A tryptophan on a β-strand, flanked by a tyrosine and a short polar turn, distinguished the site studied on the target, a TF-B3 domain-containing protein from tomato (Solanum lycopersicum). The binder was a nanobody, numbered sequentially along its chain. All structures and binding outcomes described here were computational predictions, and none was measured experimentally.

Target sequence: GRRKAITCKVRNVHDKYGADIFRSGRATQPKNPYFVAKMRAKMRNQLYVPIDVVRDYKLELPPTMIIRDSVGREFETKVNKWSNGTTWLVGGWRNLCRWNLVEKDDRCICEFVRGKCGRVLYLQIQVLYEGSNSHRNNK

Starting nanobody: QVQLAESGGGLVQPGGSLRLSCSASGGTDDLIAEGWYRQAPGKQRELVASIYLESGSYTNYADSVKGRFTISRDNVEKRVYLEMNNLKPEDTAVYYCNAVDEEEQYWGQGTQVTVSS

Here is the predicted structure of the unmutated complex.
């Protein structure tokens, strides 16, 4: 073709909290577009979707979006865009955190699973527990 | 707790320029965006410009200020600036510095900008 030689792009914009996780083998880096969120409060009502993930992967987010935890529970979220341009998932996010006992400093790998046409089907969530609470770590 | 303080407002003639500054202190390491809003008498507060801290240099502007206003941030001094050029009477408002983390929005007390001949 007419394209130049392939250049390997550094995927640093969505790995702010994930680089040590993937390097150490604590989790496998997703093949789909993703971001890693660090939980700043024990009970959260909303999940920020980083602007560079949306722009770099050209994601088209529907007004409502399904999120799925690691055991297949599905939660419906609303995609809210604030006037400052930030994008947030609300509604079902709190329920996912409650069911998964998410606490402050836990990290969530958030992978956009897309169908054959590139449309986002759901957001797959894997929680990485950072605390010493054995109830959460045994599950 | 993030605390914001604005400076740089004032009275200027149409076509003139002003530079607003906002300093941020407190728990600023977790901020995802900062920006400027304004409120004219009898109107609702509206976005002027925002800058995204986690994603580097991404910026967002209201259509009414594009090409005339520039937002920038000094990451070392934790100050955000709004360079306002070619000011119009319609830009007259109280300008508020804003910062956002994943839990809350934070607001400064505001600085008056008046564009009058």
């Amino acid at each position: 073709g007419r394209r130049k030689a392939i250049t390997c792009k550094v995927r640093n914009v969505h790995d702010k909290y994930g680089a040590d996780i993937f390097r150490s083998g604590r989790a496998t880096q997703p093949k789909n577009p993703y971001f890693v969120a660090k939980m700043r409060a024990k009970m959260r009502n909303q999940l920020y979707v980083p602007i560079d993930v949306v722009r770099d992967y050209k994601l088209e987010l529907p007004p409502t979006m399904i999120i799925r935890d690691s055991v297949g529970r599905e939660f419906e979220t609303k995609v809210n865009k604030w006037s400052n341009g930030t994008t947030w998932l609300v509604g079902g996010w709190r329920n996912l955190c409650r069911w998964n006992l998410v606490e402050k400093d836990d990290r969530c790998i958030c992978e956009f699973v897309r169908g054959k046409c590139g449309r986002v089907l759901y957001l797959q969530i894997q929680v990485l527990y950072e605390g010493s609470n054995s109830h959460r770590n045994n599950k | 707790q993030v605390q914001l303080a604005e400076s740089g407002g004032g009275l200027v003639q149409p076509g003139g320029s002003l530079r607003l500054s906002c300093s941020a202190s407190g728990g600023t390491d977790d901020l995802i965006a900062e920006g400027w809003y304004r409120q004219a008498p009898g109107k609702q507060r509206e976005l002027v410009a925002s800058i995204y801290l986690e994603s580097g240099s991404y910026t967002n502007y209201a259509d009414s200020v594009k090409g005339r206003f520039t937002i920038s941030r000094d990451n070392v001094e934790k100050r955000v600036y709004l360079e306002m050029n070619n000011l119009k009477p319609e830009d007259t408002a109280v300008y508020y510095c804003n910062a956002v983390d994943e839990e809350e929005q934070y607001w400064g007390q505001g600085t008056q900008v008046t564009v009058s001949s």

Initially, that tryptophan, target Trp88, was contacted by binder Ile32 in CDR1 and by Val100 and Glu102 in CDR3. Binder Asp30 formed a salt bridge with target Arg40. In CDR2, Ser50 and Tyr52 met the target's Ser83–Thr86 turn, while binder Tyr58 lay against the target helix bearing Ile51, Asp52 and Arg55. Each mutant was compared with its parent, the best design up to that point.

## Mutant 1: positions 30, 32 and 52

With asparagine in place of Asp30, proline in place of Ile32 and tryptophan in place of Tyr52, the modelled interaction became far weaker. No reliable pose emerged. The mutations removed the charge facing target Arg40 and altered residues that had rested on target Tyr48, Trp88 and the turn, so no single cause could be assigned.

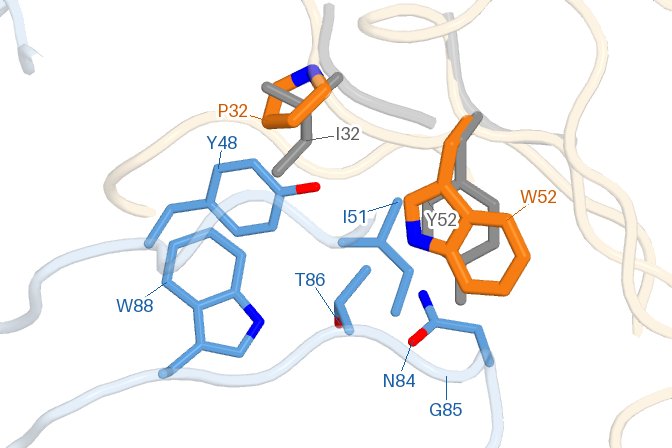
Tryptophan in place of Tyr52 and proline in place of Ile32 (old side chains gray, new orange), with target Tyr48, Ile51, Thr86 and Trp88 in blue. These views use one predicted model apiece and draw its polar contacts as dashes; the description keeps to bonds found in a majority of the models.

## Mutant 2: position 52

Proline in place of Tyr52 had a strongly negative predicted effect. Tyrosine had lain against target Ile51, Gly85 and Thr86 and hydrogen-bonded to the turn's backbone. Proline offers little reach and constrains its own loop, which may explain why the nanobody could not be placed confidently.

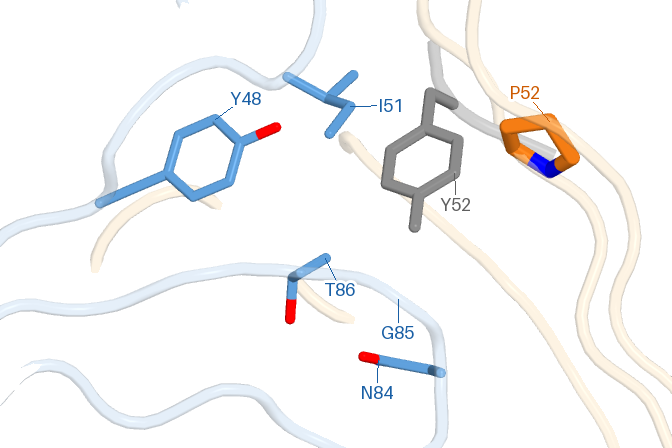
Proline in place of Tyr52, with target Ile51 and Asn84–Thr86.

## Mutant 3: positions 32, 33 and 50

The modelled interface deteriorated sharply with valine in place of Ile32, leucine in place of Ala33 and glutamine in place of Ser50. The pose was uncertain. Valine may have covered target Tyr48 and Trp88 less fully, or the enlarged side chains may have crowded target Asn84, whose backbone the serine had hydrogen-bonded.

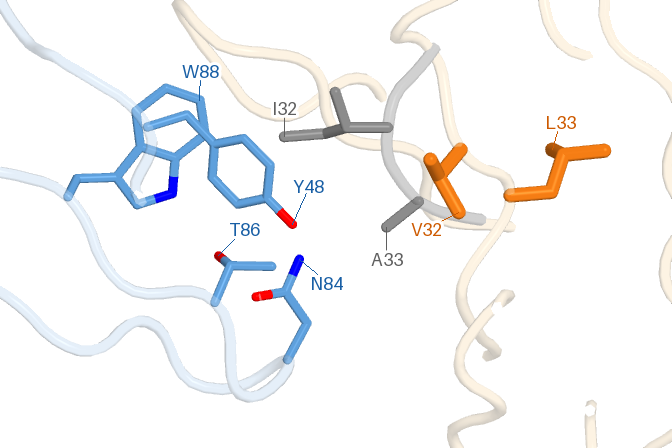
Valine in place of Ile32 and leucine in place of Ala33, with target Tyr48, Asn84, Thr86 and Trp88.

## Mutant 4: positions 55, 101 and 102

Threonine in place of Ser55, threonine in place of Asp101 and valine in place of Glu102 made the modelled interaction stronger. Glutamate had formed a salt bridge with target Arg44 and contacted target Gln46, Tyr48 and Trp88; valine instead settled against target Met43. Both threonines only grazed the target. The new hydrophobic pairing was a plausible contributor, although its effect was not isolated. All three mutations were carried forward.

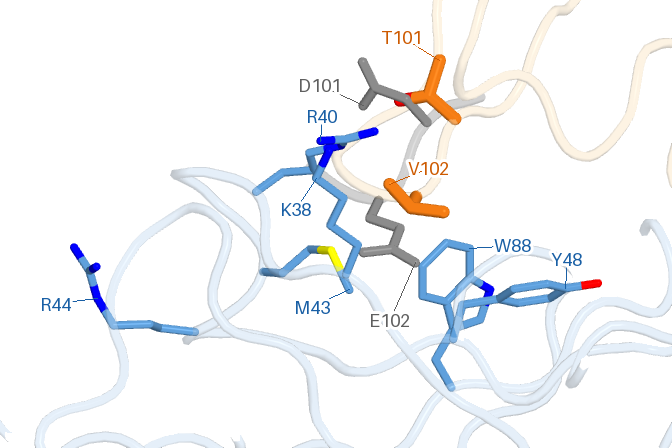
Valine in place of Glu102 and threonine in place of Asp101, with target Met43, Arg44, Tyr48 and Trp88.

## Mutant 5: position 52

In the new parent, serine in place of Tyr52 left the modelled interaction much weaker. Serine kept no consistent contact, and the nanobody adopted a different pose. Its side chain was presumably too short to replace the ring against target Ile51 and Thr86.

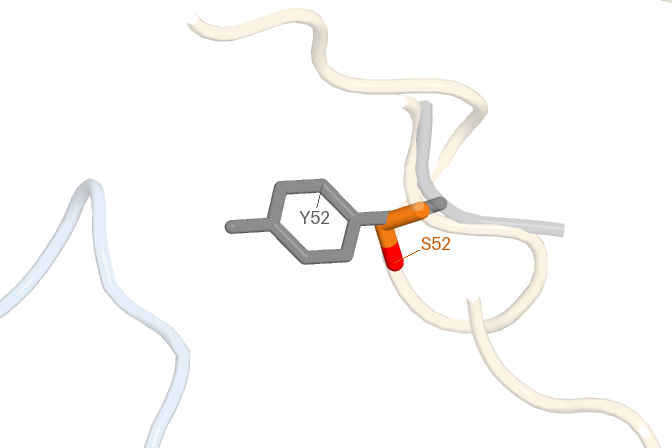
Serine in place of Tyr52, with the parent superimposed on the new pose and no target residue near enough to draw.

## Mutant 6: positions 30, 32 and 58

Combining threonine in place of Asp30, methionine in place of Ile32 and tryptophan in place of Tyr58 had a large negative predicted effect. The original residues had engaged target Arg40, the Tyr48–Trp88 pair and the helix, respectively. Without a dependable pose, it was unclear which contacts had suffered.

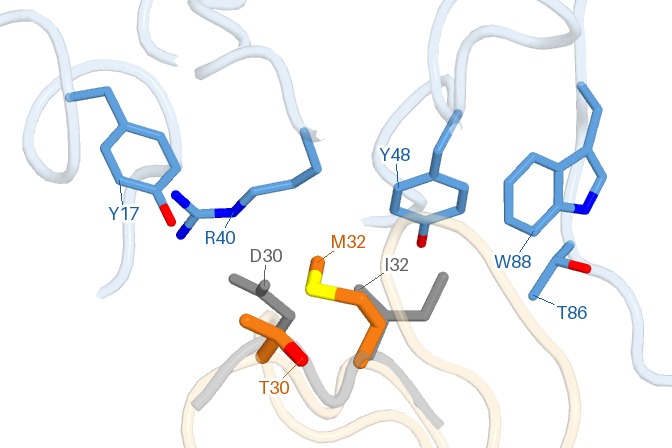
Methionine in place of Ile32 and threonine in place of Asp30, overlaid on the parent's pose near target Arg40, Tyr48 and Trp88.

## Mutant 7: position 98

Tyrosine in place of Asn98 left the modelled interface about as good as the parent's. The ring rested on target Asn84, which asparagine had only brushed, and binder Tyr37 and Gln105 gained hydrogen bonds there. Packing on target Thr86 and Trp82 was reduced, perhaps cancelling the gains. The parent was retained.

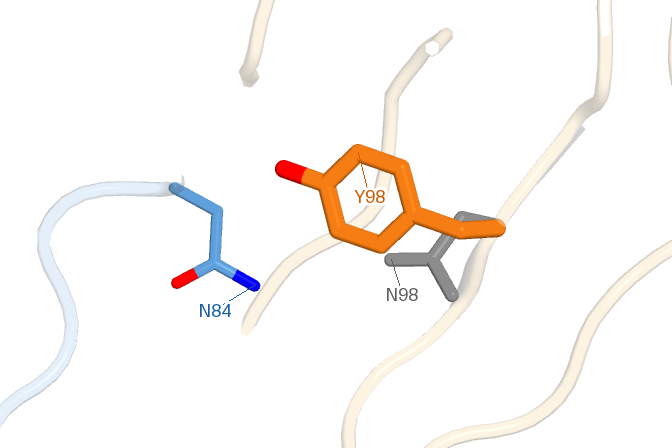
Tyrosine in place of Asn98, beside target Asn84.

## Mutant 8: positions 54 and 100

The modelled interaction grew weaker with aspartate in place of Glu54 and isoleucine in place of Val100. Aspartate kept the hydrogen bond to target Tyr48 and added one to the target's Ile51 backbone, but lost packing and remained near the like charge of target Asp52. Isoleucine met target Trp82 and Trp88 as valine had. Elsewhere, binder Asp30 lost packing while Tyr58 gained contacts, leaving no clear explanation.

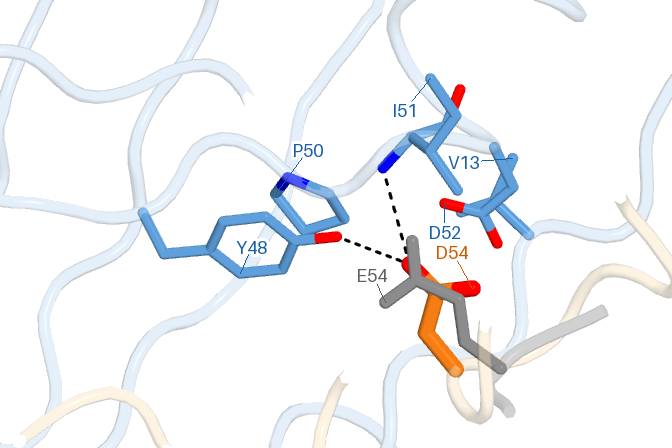
Aspartate in place of Glu54, with target Tyr48, Ile51 and Asp52.

## Mutant 9: positions 52, 54 and 101

Histidine in place of Tyr52, aspartate in place of Glu54 and aspartate in place of Thr101 had a neutral predicted effect and were not kept. Histidine preserved the packing against target Ile51 and Thr86 and the hydrogen bond to the target's Asn84 backbone, suggesting that a smaller aromatic ring could serve. Both aspartates made only marginal contact.

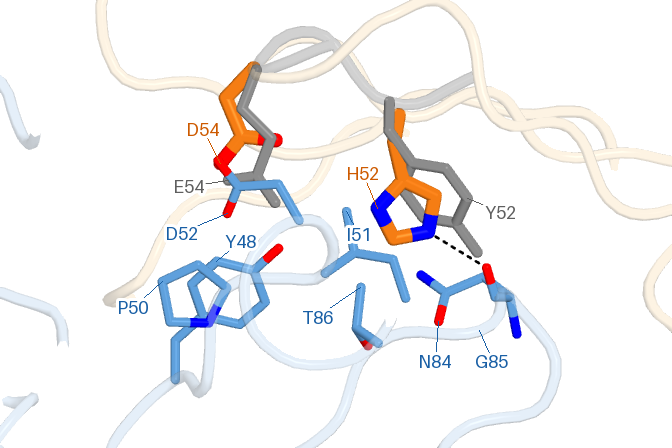
Histidine in place of Tyr52 and aspartate in place of Glu54, with target Tyr48, Ile51 and Asn84–Thr86.

## Mutant 10: positions 54 and 55

With leucine in place of Glu54 and arginine in place of Thr55, the modelled interaction was essentially unchanged. Leucine removed a like charge near target Asp52 and lay against target Ile51, while arginine formed a salt bridge with target Asp56. Losing glutamate's contacts with target Tyr48 may have offset this, and the parent stood.

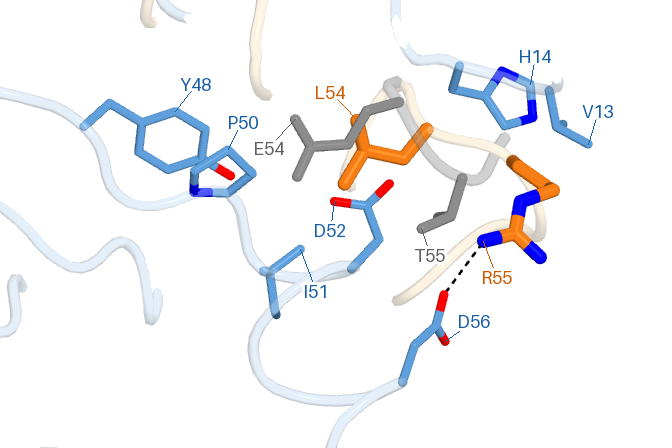
Leucine in place of Glu54 and arginine in place of Thr55, with target Tyr48, Ile51, Asp52 and Asp56.

## Mutant 11: positions 30, 32 and 105

Glutamine in place of Asp30, lysine in place of Ile32 and tyrosine in place of Gln105 caused the modelled interface to deteriorate severely. No trustworthy pose remained. Neutralizing the partner of target Arg40 and placing a charge beside target Tyr48 and Trp88 were both possible causes; the mutation facing target Trp82 could not be judged separately.

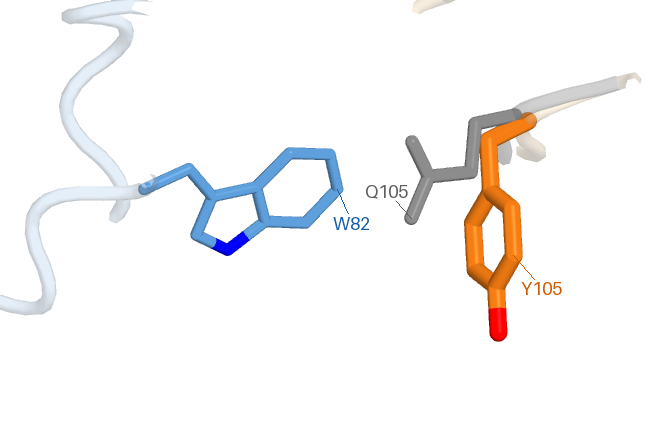
Tyrosine in place of Gln105, overlaid on the parent's pose beside target Trp82.

## Mutant 12: positions 30 and 101

The predicted effect of serine in place of Asp30 and leucine in place of Thr101 was strongly negative. Serine scarcely reached target Arg40, the salt bridge vanished, and binder Glu103 lost contacts with target Arg40 and Ala41. Since position 101 remained peripheral, the missing carboxylate seemed the likelier cause.

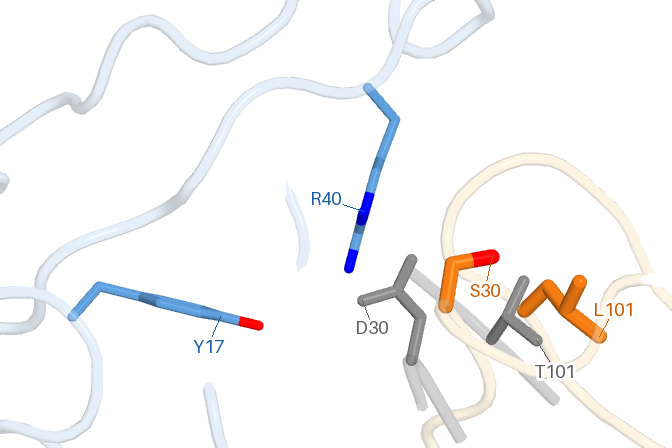
Serine in place of Asp30 and leucine in place of Thr101, with target Tyr17 and Arg40.

## Mutant 13: position 58

Glutamine in place of Tyr58 made the modelled interaction far weaker. Glutamine still lay against target Arg55 and even hydrogen-bonded to it, but no longer covered target Ile51. A polar contact apparently could not substitute for a broad ring on this hydrophobic part of the helix.

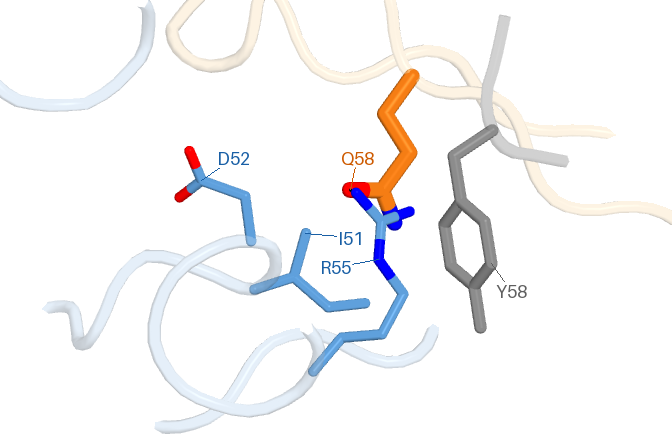
Glutamine in place of Tyr58, with target Ile51, Asp52 and Arg55.

## Mutant 14: positions 57 and 104

With glycine in place of Ser57 and aspartate in place of Glu104, the modelled interface improved. Position 57 had no lasting contact before or after, and aspartate preserved the salt bridge with target Lys42. Binder Tyr52, however, regained hydrogen bonds to the backbone of target Gly85 and Thr86. Glycine may have let CDR2 settle more closely, although neither mutation was tested alone here. Both entered the parent.

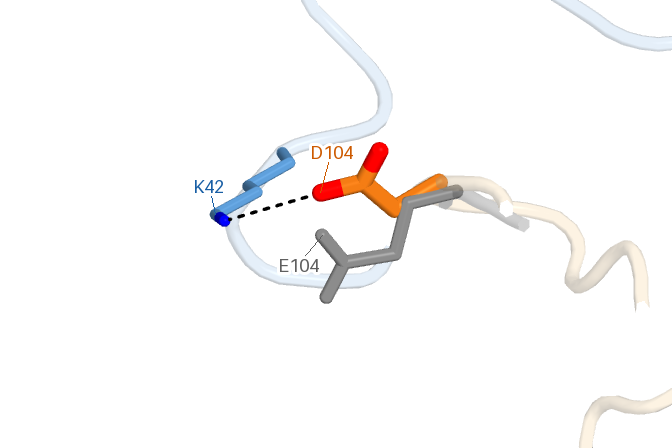
Aspartate in place of Glu104, beside target Lys42.

## Mutant 15: positions 54 and 104

Tryptophan in place of Glu54 and glutamate in place of Asp104 made little difference to the modelled interaction and were not adopted. Tryptophan, like the residue it replaced, merely skimmed the target. The salt bridge with target Lys42 persisted, suggesting that either acid suited position 104.

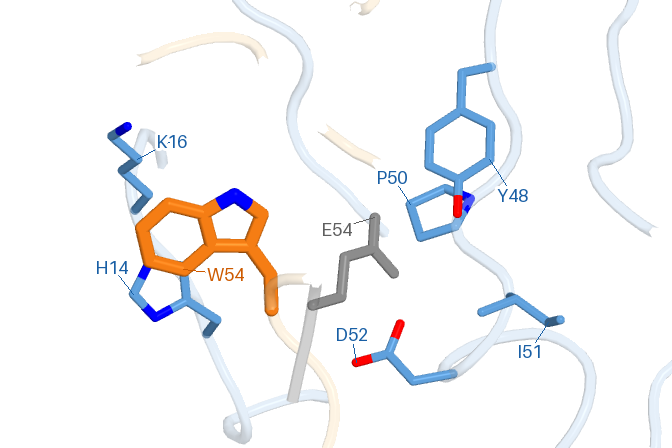
Tryptophan in place of Glu54, with target His14, Lys16, Tyr48 and Asp52.

## Mutant 16: position 103

Glycine in place of Glu103 had a negative predicted effect. Glutamate had lain along target Arg40 and Lys42 and hydrogen-bonded to the backbone of target Ala41 and Lys42. Glycine only brushed target Gln46, probably loosening the hold of CDR3 on this basic loop.

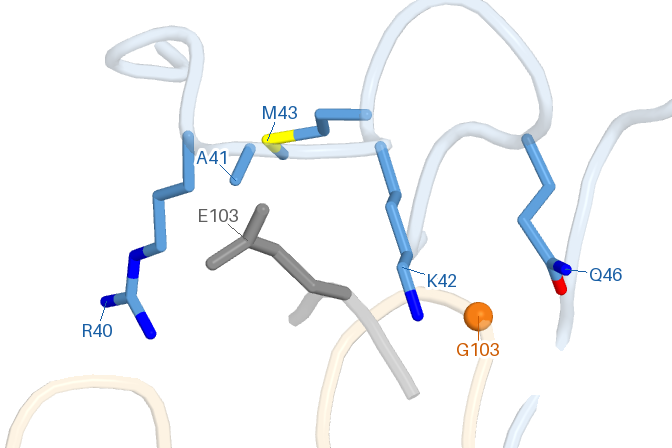
Glycine in place of Glu103, with target Arg40–Met43 and Gln46.

## Mutant 17: position 52

With phenylalanine in place of Tyr52, the modelled interaction became stronger. The ring stayed against target Ile51, Gly85 and Thr86 but, lacking a hydroxyl, made no hydrogen bonds to the turn. Binder Ser50 and Asn60 gained contacts with target Asn84, while binder Tyr37 lost its bond to target Ser83. Ring packing thus appeared to matter more than the hydroxyl, and the mutation was kept.

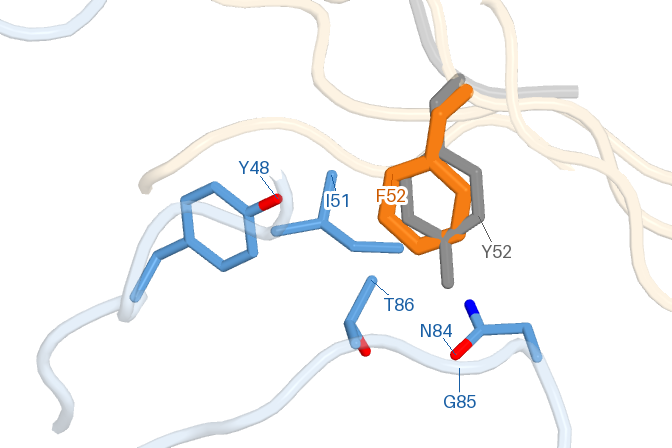
Phenylalanine in place of Tyr52, with target Ile51 and Asn84–Thr86.

## The resulting design and the site's preferences

Mutant 17 was the best design overall, with a confidently modelled interface and a far stronger predicted interaction than the starting nanobody. It carried Phe52, Thr55, Gly57, Thr101, Val102 and Asp104.

Final nanobody: QVQLAESGGGLVQPGGSLRLSCSASGGTDDLIAEGWYRQAPGKQRELVASIFLETGGYTNYADSVKGRFTISRDNVEKRVYLEMNNLKPEDTAVYYCNAVTVEDQYWGQGTQVTVSS

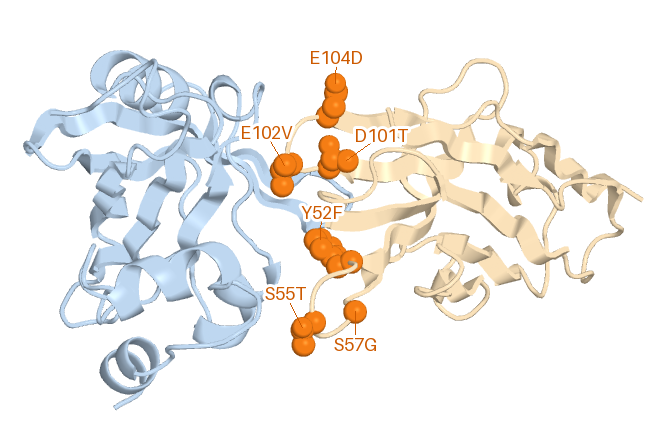
The final complex, with the target pale blue, the nanobody pale orange and side chains differing from the start as orange spheres.

The predictions favored aromatic rings at binder positions 52 and 58, with phenylalanine against the target's Ile51 and turn, and tyrosine against its helix. They also favored acids at binder positions 30, 103 and 104, facing target Arg40 and Lys42. Branched hydrophobic residues completed the preferred interface: binder Ile32 on target Tyr48 and Trp88, binder Val100 on target Trp82 and Trp88, and binder Val102 on target Met43. Binder Leu47, Ser50 and Asn60 surrounded target Asn84, whereas position 54 tolerated varied chemistry.

The predictions argued against proline or serine at binder position 52, glutamine at 58 and glycine at 103. They also favored leaving binder Asp30 and Ile32 intact, since every mutant altering either fared far worse, although always in combination with other mutations.